The target is the cobalamin binding intrinsic factor-like protein of Pseudoliparis swirei.

Target sequence: MATLLPAALLLLLLPGSPAQDPKQTPFSIMVSNSVKHTASRTFKASVSPGGILLGGMRRLQDSDDGFRFKYTEDVNYGPFLESVNGLAGCHDHRTYWELLVQKPNSHAIPLNVGIGCYIPSAGDVIILNFTKY

Starting antibody Fv, numbered sequentially along each chain: VH: EVQLVESGGGLVQPGGSLRLSCAASGFTISSYWMHWVRQAPGKGLEWVASINPGSGSTYYADSVKGRFTISADTSKNTAYLQMNSLRAEDTAVYYCARGTPVGSQSPLQRFDYWGQGTLVTVSS VL: DIQMTQSPSSLSASVGDRVTITCRASQSIGYFLAWYQQKPGKAPKLLIYSAVSLQSGVPSRFSGSRSGTDFTLTISSLQPEDFATYYCQQGFFFDPILTFGQGTKVEIK

Computed backbone of the complex, before any changes:
């Protein structure tokens, strides 16, 4: 018990005195398709406090084989959501992945910012909707 | 406080040239899309040109493409509109407007701050 | 190009009236629409962005809505300072061409 980290290690081992685990902000991601009649699917997600949506999407992808996405780095717009589960937006067909947020007891509204800027709140349902523009 | 001040308007003959300036204060123009929007006397608003001063990307309305050039000097915090081969239909008040923040991935360009405009009259 | 058609071109109303202005896009633009107010001799002022979101500092009597390609600006109880011309504007970031509606003039009855 005479190591350089015995107090910090002991705190991690004692009930009621943990190292400060970062609180996770729970939210949901719903994938929908307004172009075809496919059933929507909702995933549970989380971010560290102040974490951005892109981080939550990466974490979900790493933990759930049913969720995959791709984005591009745009010199003008930053990270831009290109595809979800192999379905990509297409300029020729004027399709893209629309971003909306539904807060508890509210209607869904469009996000003002993209996946690299939005900070989810607890209980948010982030809607990734494949639609025409 | 955010301010945009246009200058350089005036009377010019058809075929002439004019350079408008938009001096920005209260923000750094490299962080925002910058736009020119014009309004002919008694008419509606018409978008003219846009620039991302950080990347140098530029866009133009078809009515001005090839004749007008939007630019920015970030060291002076100023946007410019070089107008060449001017026509009578270019007569308008020209507004400078601040657009959406660069890199915010905002899907809609919107103009949250406007200058008071500078008048360009193209007449023989 | 995407055309934005506003209606009516003008209207007369009294203080306290509910006023509705419509803007129709020639094709789908999602929520990528803004509303502006312009008073004579002044620069336009942003009221609504993303079709439904109220700009900071804009009174809550202003609201926006979307139904497909039809967009509506509503003033729930018209005030004396609301007599102005109103414009819609689309600007989708994949299509860098920005277009305004023709304008709707709201006049005192």
């Amino acid at each position: 018990m005479a190591t350089l980290l015995p107090a910090a290690l002991l705190l991690l081992l004692l009930p009621g005195s943990p190292a400060q685990d970062p609180k996770q902000t729970p939210f949901s991601i719903m994938v929908s398709n307004s172009v075809k009649h496919t059933a929507s699917r909702t995933f549970k997600a989380s971010v560290s406090p102040g974490g951005i949506l892109l981080g939550g999407m990466r974490r979900l992808q790493d933990s759930d084989d049913g969720f995959r996405f791709k984005y591009t780095e745009d010199v003008n717009y930053g990270p831009f959501l290109e595809s979800v589960n192999g379905l990509a937006g297409c300029h020729d067909h004027r399709t893209y992945w629309e971003l909306l947020v539904q807060k508890p007891n509210s209607h869904a509204i469009p996000l003002n910012v993209g996946i690299g800027c939005y900070i989810p709140s607890a209980g948010d349902v982030i809607i990734l909707n494949f639609t025409k523009y | 406080e955010v301010q945009l001040v246009e200058s350089g308007g005036g009377l010019v003959q058809p075929g002439g040239s004019l350079r408008l300036s938009c001096a920005a204060s209260g923000f750094t123009i490299s962080s925002y899309w910058m736009h020119w929007v014009r309004q002919a006397p008694g008419k509606g608003l018409e978008w003219v040109a846009s620039i991302n001063p950080g990347s140098g990307s530029t866009y133009y309305a078809d009515s001005v493409k090839g004749r007008f050039t939007i630019s920015a000097d970030t060291s002076k915090n100023t946007a410019y509109l070089q107008m060449n081969s001017l026509r009578a239909e270019d007569t308008a008040v020209y507004y400078c407007a601040r657009g959406t923040p660069v890199g915010s991935q905002s899907p809609l360009q919107r103009f949250d701050y406007w200058g008071q405009g500078t008048l360009v009259t193209v007449s023989s | 190009d995407i055309q934005m058609t506003q209606s009516p071109s003008s209207l007369s109303a009294s203080v306290g009236d509910r006023v509705t202005i419509t803007c129709r896009a020639s094709q789908s633009i999602g929520y990528f629409l803004a509303w502006y107010q312009q008073k004579p001799g002044k620069a336009p002022k942003l009221l609504i962005y993303s079709a439904v979101s109220l700009q900071s500092g804009v009174p809550s009597r202003f609201s926006g809505s979307r139904s497909g390609t039809d967009f509506t600006l509503t003033i729930s109880s018209l005030q004396p300072e609301d007599f102005a011309t109103y414009y819609c504007q689309q600007g989708f970031f994949f299509d860098p061409i920005l277009t305004f509606g023709q304008g709707t003039k709201v006049e005192i009855k």

All structures and outcomes here come from computation, and none has been measured.

Trial 1 makes heavy S55D and light F93Y, giving a poorer predicted binder than the starting design, which remains the reference. Heavy S55 hydrogen-bonds to target N76, while light F93 lies against target Y77 and F80. The variant cannot be placed reliably, so its contacts are unknown. A charge beside N76 or a hydroxyl among the aromatic rings may be costly to bury.

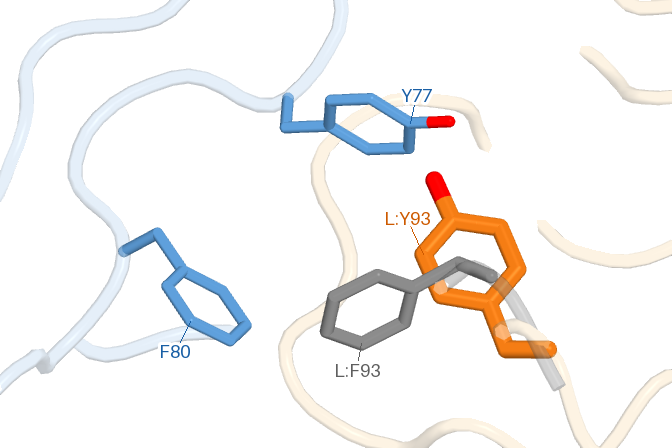
Light F93Y, with the old side chain in gray, the new one in orange, and target Y77 and F80 in blue. These views use one predicted model apiece and draw its polar contacts as dashes; some don't hold up in repeat predictions, and the text doesn't count them.

Trial 2 combines heavy S106L with light G30F and F32Y, and predicted binding is poorer. In the reference, heavy S106 hydrogen-bonds to the backbone of target N112, light F32 rests on target Y96, and light G30 has no steady partner. No dependable arrangement emerges for the variant. All three replacements are larger, so crowding is plausible.

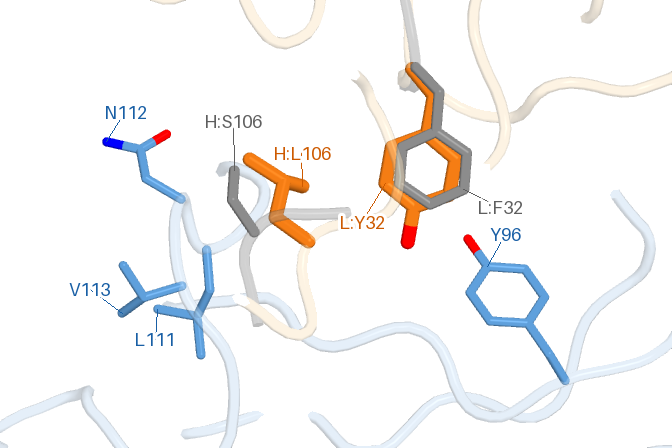
Heavy S106L and light F32Y, overlaid on the reference pose, near target Y96 and N112.

In trial 3, light Y31W, V52D and F92V yield a poorer predicted binder. Light Y31 normally covers target L100 and P110, light V52 grazes target I109 and P110, and light F92 meets target Y96 and Y133. The new contacts are uncertain, but these largely nonpolar surfaces may suit neither the added charge nor the altered shapes.

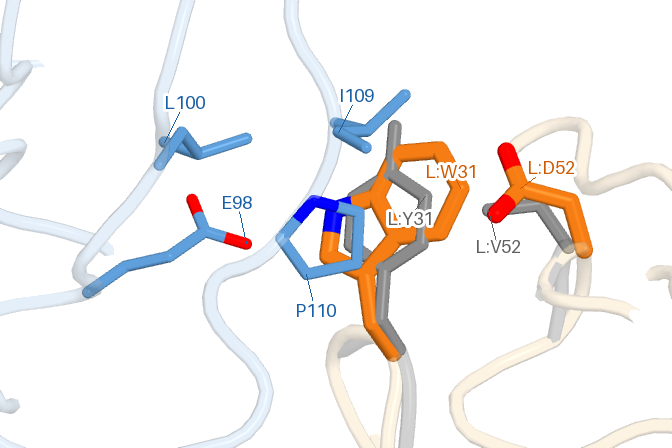
Light Y31W and V52D, overlaid on the reference pose, with target E98, L100, I109 and P110.

Trial 4 introduces light S53R and F94L. This is a better predicted binder and becomes the reference. Where light S53 only brushes target N112, the longer arginine lies against it and hydrogen-bonds to the backbone of target P110, although light Y49 loses its hold on N112. Light L94 keeps contact with target F80 and Y133 but gives up Y96. The arginine's reach may explain the gain, though either change could contribute.

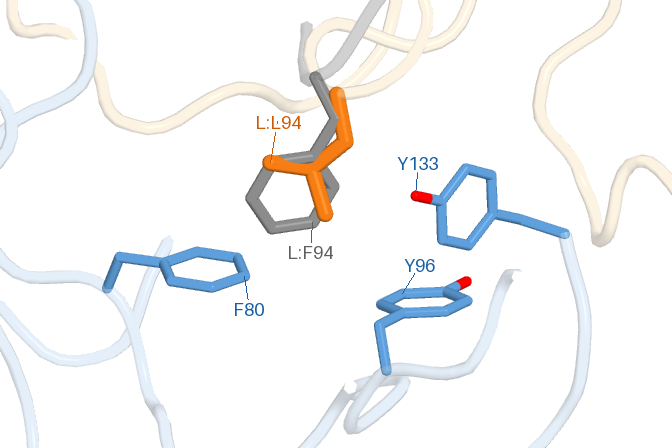
Light F94L beside target F80, Y96 and Y133.

Trial 5 pairs light Y31F with the reversal light L94F, and the result is a poorer predicted binder. Light F31 still touches target E98 and P110 but loses L100, while light F94 regains target Y96. Recovering a contact therefore need not improve a design. The cost could lie in the missing hydroxyl, the bulkier ring at light 94, or both.

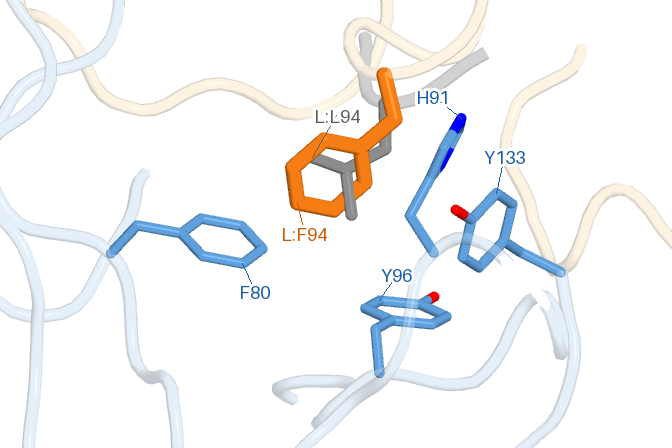
Light L94F among target F80, H91, Y96 and Y133.

With heavy V102S and light Y31K, trial 6 produces a far poorer predicted binder. Heavy V102 only skims target N76, whereas light Y31 spreads across target E98, L100 and P110. The variant has no trustworthy placement. Losing the ring is the likelier cause, and any attraction between lysine and E98 appears insufficient to compensate.

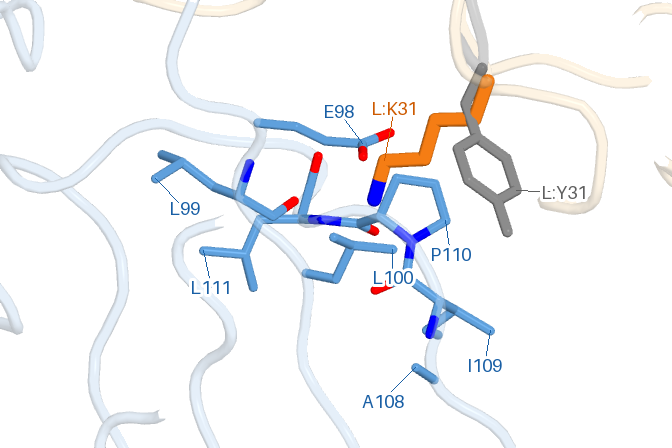
Light Y31K, overlaid on the reference pose, near target E98, L100 and P110.

Trial 7, light Y31N with light F92G, is also a far poorer predicted binder. It removes two rings, one from the patch around target P110 and one from target Y96 and Y133. The resulting complex is uncertain, but a small amide and a glycine probably cannot replace that much packing surface.

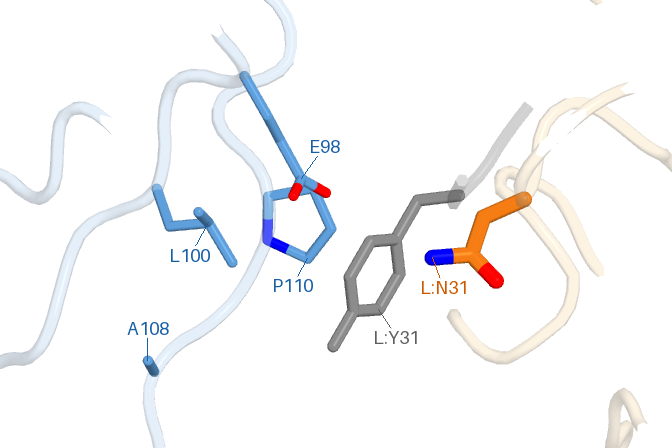
Light Y31N with target E98, L100, A108 and P110.

Heavy S104Y and light F93I make trial 8 a poorer predicted binder. Heavy S104 lightly touches target V113, G114 and C117, and light F93 sits against target Y77 and F80. With no reliable model of the variant, we can only infer that tyrosine is too bulky or that isoleucine matches the aromatic pair less well.

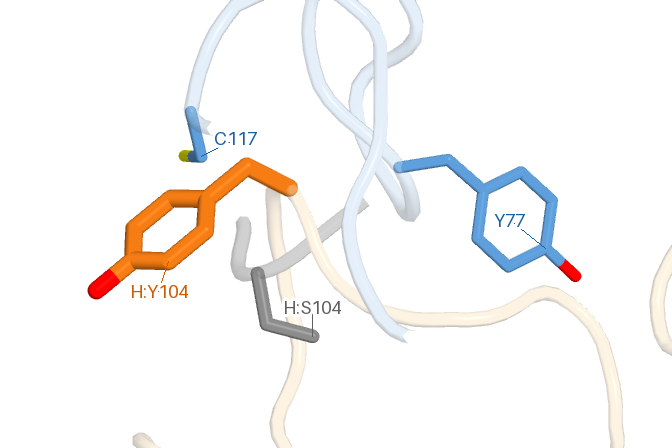
Heavy S104Y near target Y77 and C117.

Trial 9 tries heavy S57Q and light S28Q. Predicted binding is about the same, and the reference stays. Heavy Q57 exchanges a hydrogen bond to target N76 for packing. Light Q28 loses serine's contacts with target K132, including a bond to its backbone, and merely grazes target R94 and Y133. Heavy Q105 also stops packing against target Y77. The contacts do not explain why these losses are tolerated.

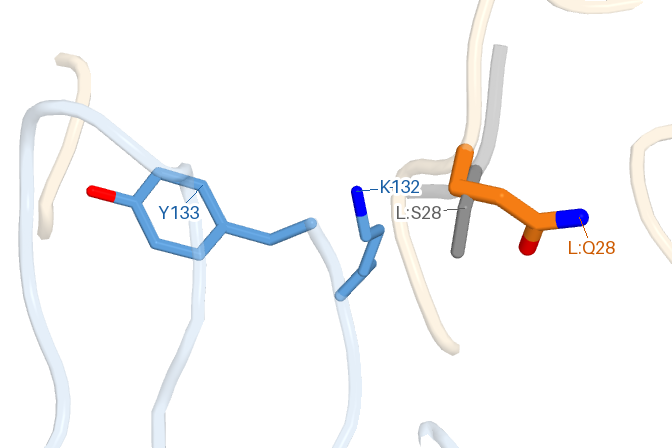
Light S28Q beside target K132 and Y133.

In trial 10, heavy N52D joins light V52S and F92N to give a far poorer predicted binder. In the reference, heavy N52 hydrogen-bonds to target N76, light V52 rests on target I109 and P110, and light F92 on target Y96 and Y133. The variant's position is unresolved. Making two nonpolar contacts polar probably hurts, as may losing the asparagine's hydrogen-bond donor at heavy 52.

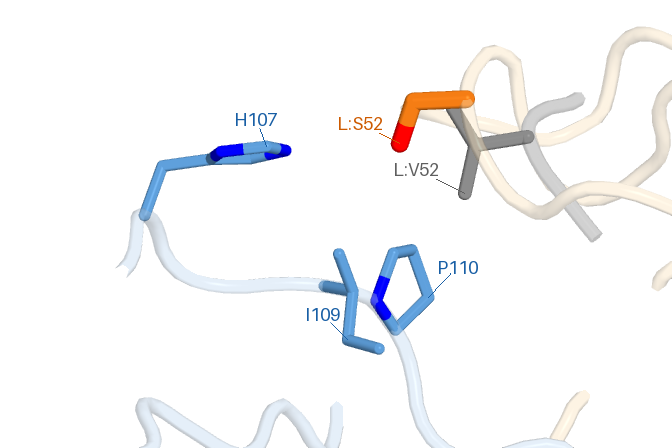
Light V52S with target H107, I109 and P110.

Trial 11 makes heavy S104T and Q105G, a far better predicted binder that becomes the reference. In place of serine's glancing contacts, heavy T104 packs against target C117 and forms a backbone-to-backbone hydrogen bond with target G114. Heavy G105 keeps the backbone bond to target Y77 but sheds glutamine's packing and its bonds to target G114 and G116. Glycine may let the loop settle more comfortably while threonine's methyl adds packing, though the two effects are not separated.

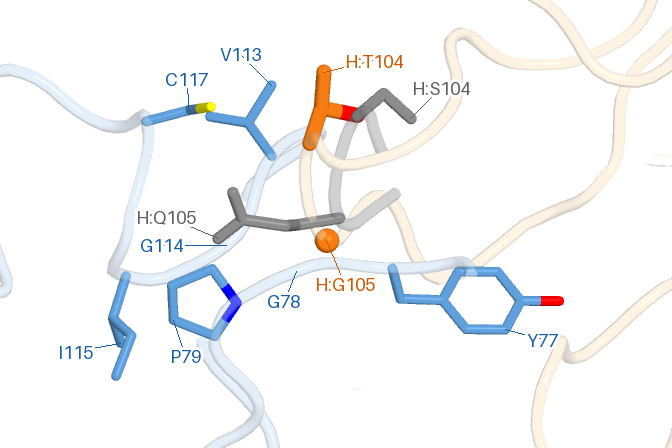
Heavy S104T and Q105G near target Y77, P79, G114 and C117.

Trial 12 brings heavy Y59F and G105K, and predicted binding is far poorer. Heavy Y59 has only marginal contact with target N76, whereas heavy G105 bonds to the backbone of target Y77. The variant cannot be positioned with confidence. A long, charged side chain probably fits badly where two backbones approach so closely.

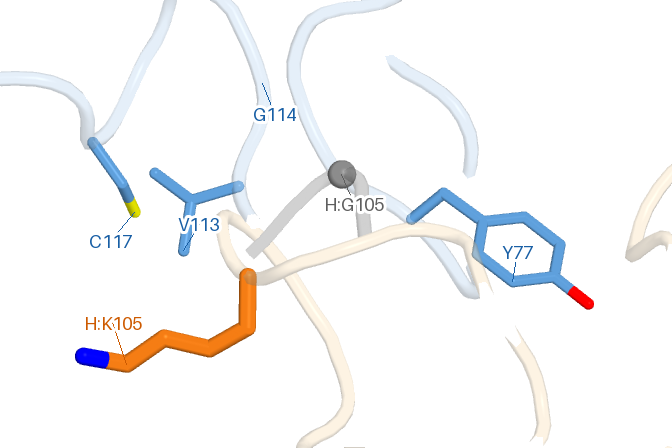
Heavy G105K, overlaid on the reference pose, with target Y77, V113, G114 and C117.

Trial 13, heavy S106N with light Y31F, leaves predicted binding about unchanged and is not carried forward. Heavy N106 keeps the hydrogen bond to the backbone of target N112 and adds packing there. Light F31 keeps target P110 but again loses L100, and heavy W33 loses target Y77. The gain and losses may cancel.

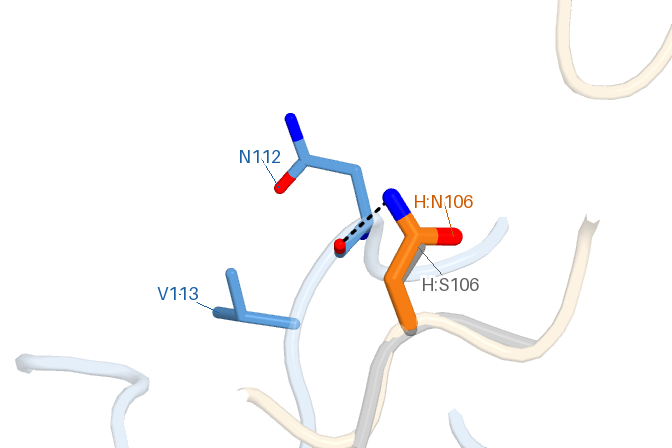
Heavy S106N beside target N112 and V113.

Trial 14 combines heavy S106N and L108S with light S28T. It is a better predicted binder, and all three changes are kept. Heavy N106 again adds packing on target N112, while light T28 turns faint contact with target K132 and Y133 into packing. Heavy 108 has no steady target contact before or after. Heavy G105 gains backbone hydrogen bonding to target Y77 and G114, though heavy W33 again loses Y77. Compared with trial 13, the advantage could come from retaining light Y31 or from either additional change.

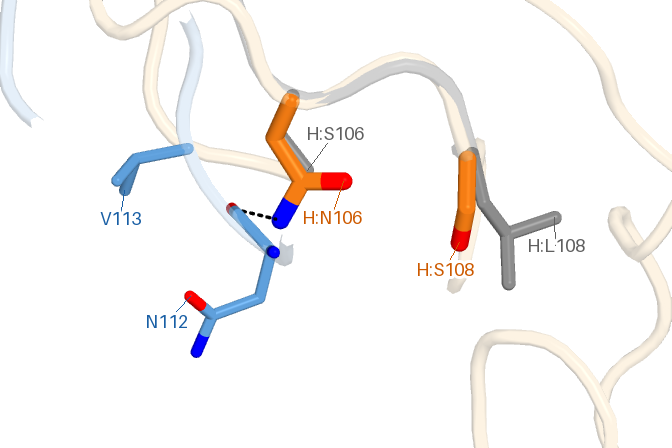
Heavy S106N and L108S with target N112 and V113.

The trial 14 design is the best overall, a far better predicted binder than the start, with a confidently modelled interface. It carries heavy S104T, Q105G, S106N and L108S, and light S28T, S53R and F94L.

Final sequence: VH: EVQLVESGGGLVQPGGSLRLSCAASGFTISSYWMHWVRQAPGKGLEWVASINPGSGSTYYADSVKGRFTISADTSKNTAYLQMNSLRAEDTAVYYCARGTPVGTGNPSQRFDYWGQGTLVTVSS VL: DIQMTQSPSSLSASVGDRVTITCRASQTIGYFLAWYQQKPGKAPKLLIYSAVRLQSGVPSRFSGSRSGTDFTLTISSLQPEDFATYYCQQGFFLDPILTFGQGTKVEIK

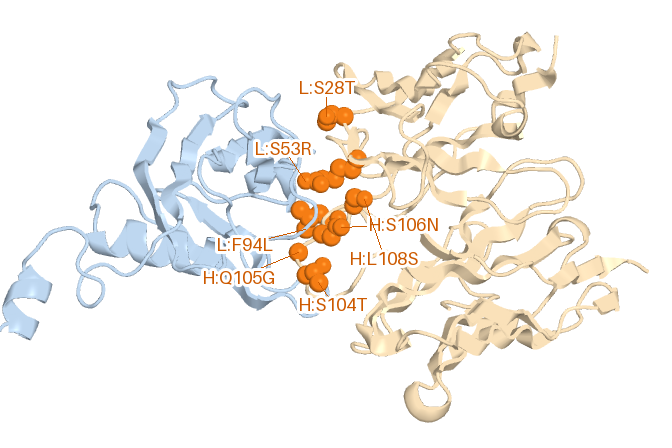
The final complex, with the target in pale blue, the binder in pale orange and changed side chains as orange spheres.

On the heavy chain, the predictions favor a compact loop at 103 to 106 whose backbone bonds to target N76, Y77 and G114, with threonine at 104, glycine at 105 and a small polar residue at 106 facing target N112. Heavy W33 and the neutral, polar N52, S55 and S57 surround target N76.

On the light chain, they favor tyrosine at 31 over target L100 and P110, and phenylalanines at 32, 92 and 93 plus leucine at 94 against target Y77, F80, Y96 and Y133. Light T28, V52 and R53 add packing, and light D95 forms a salt bridge with target R94.

Because the changes come in groups, the cautions are inferences: avoid removing the rings at light 31, 92 and 93, making light 52 polar, putting acids beside target N76, or crowding heavy 104 to 106 with bulky side chains.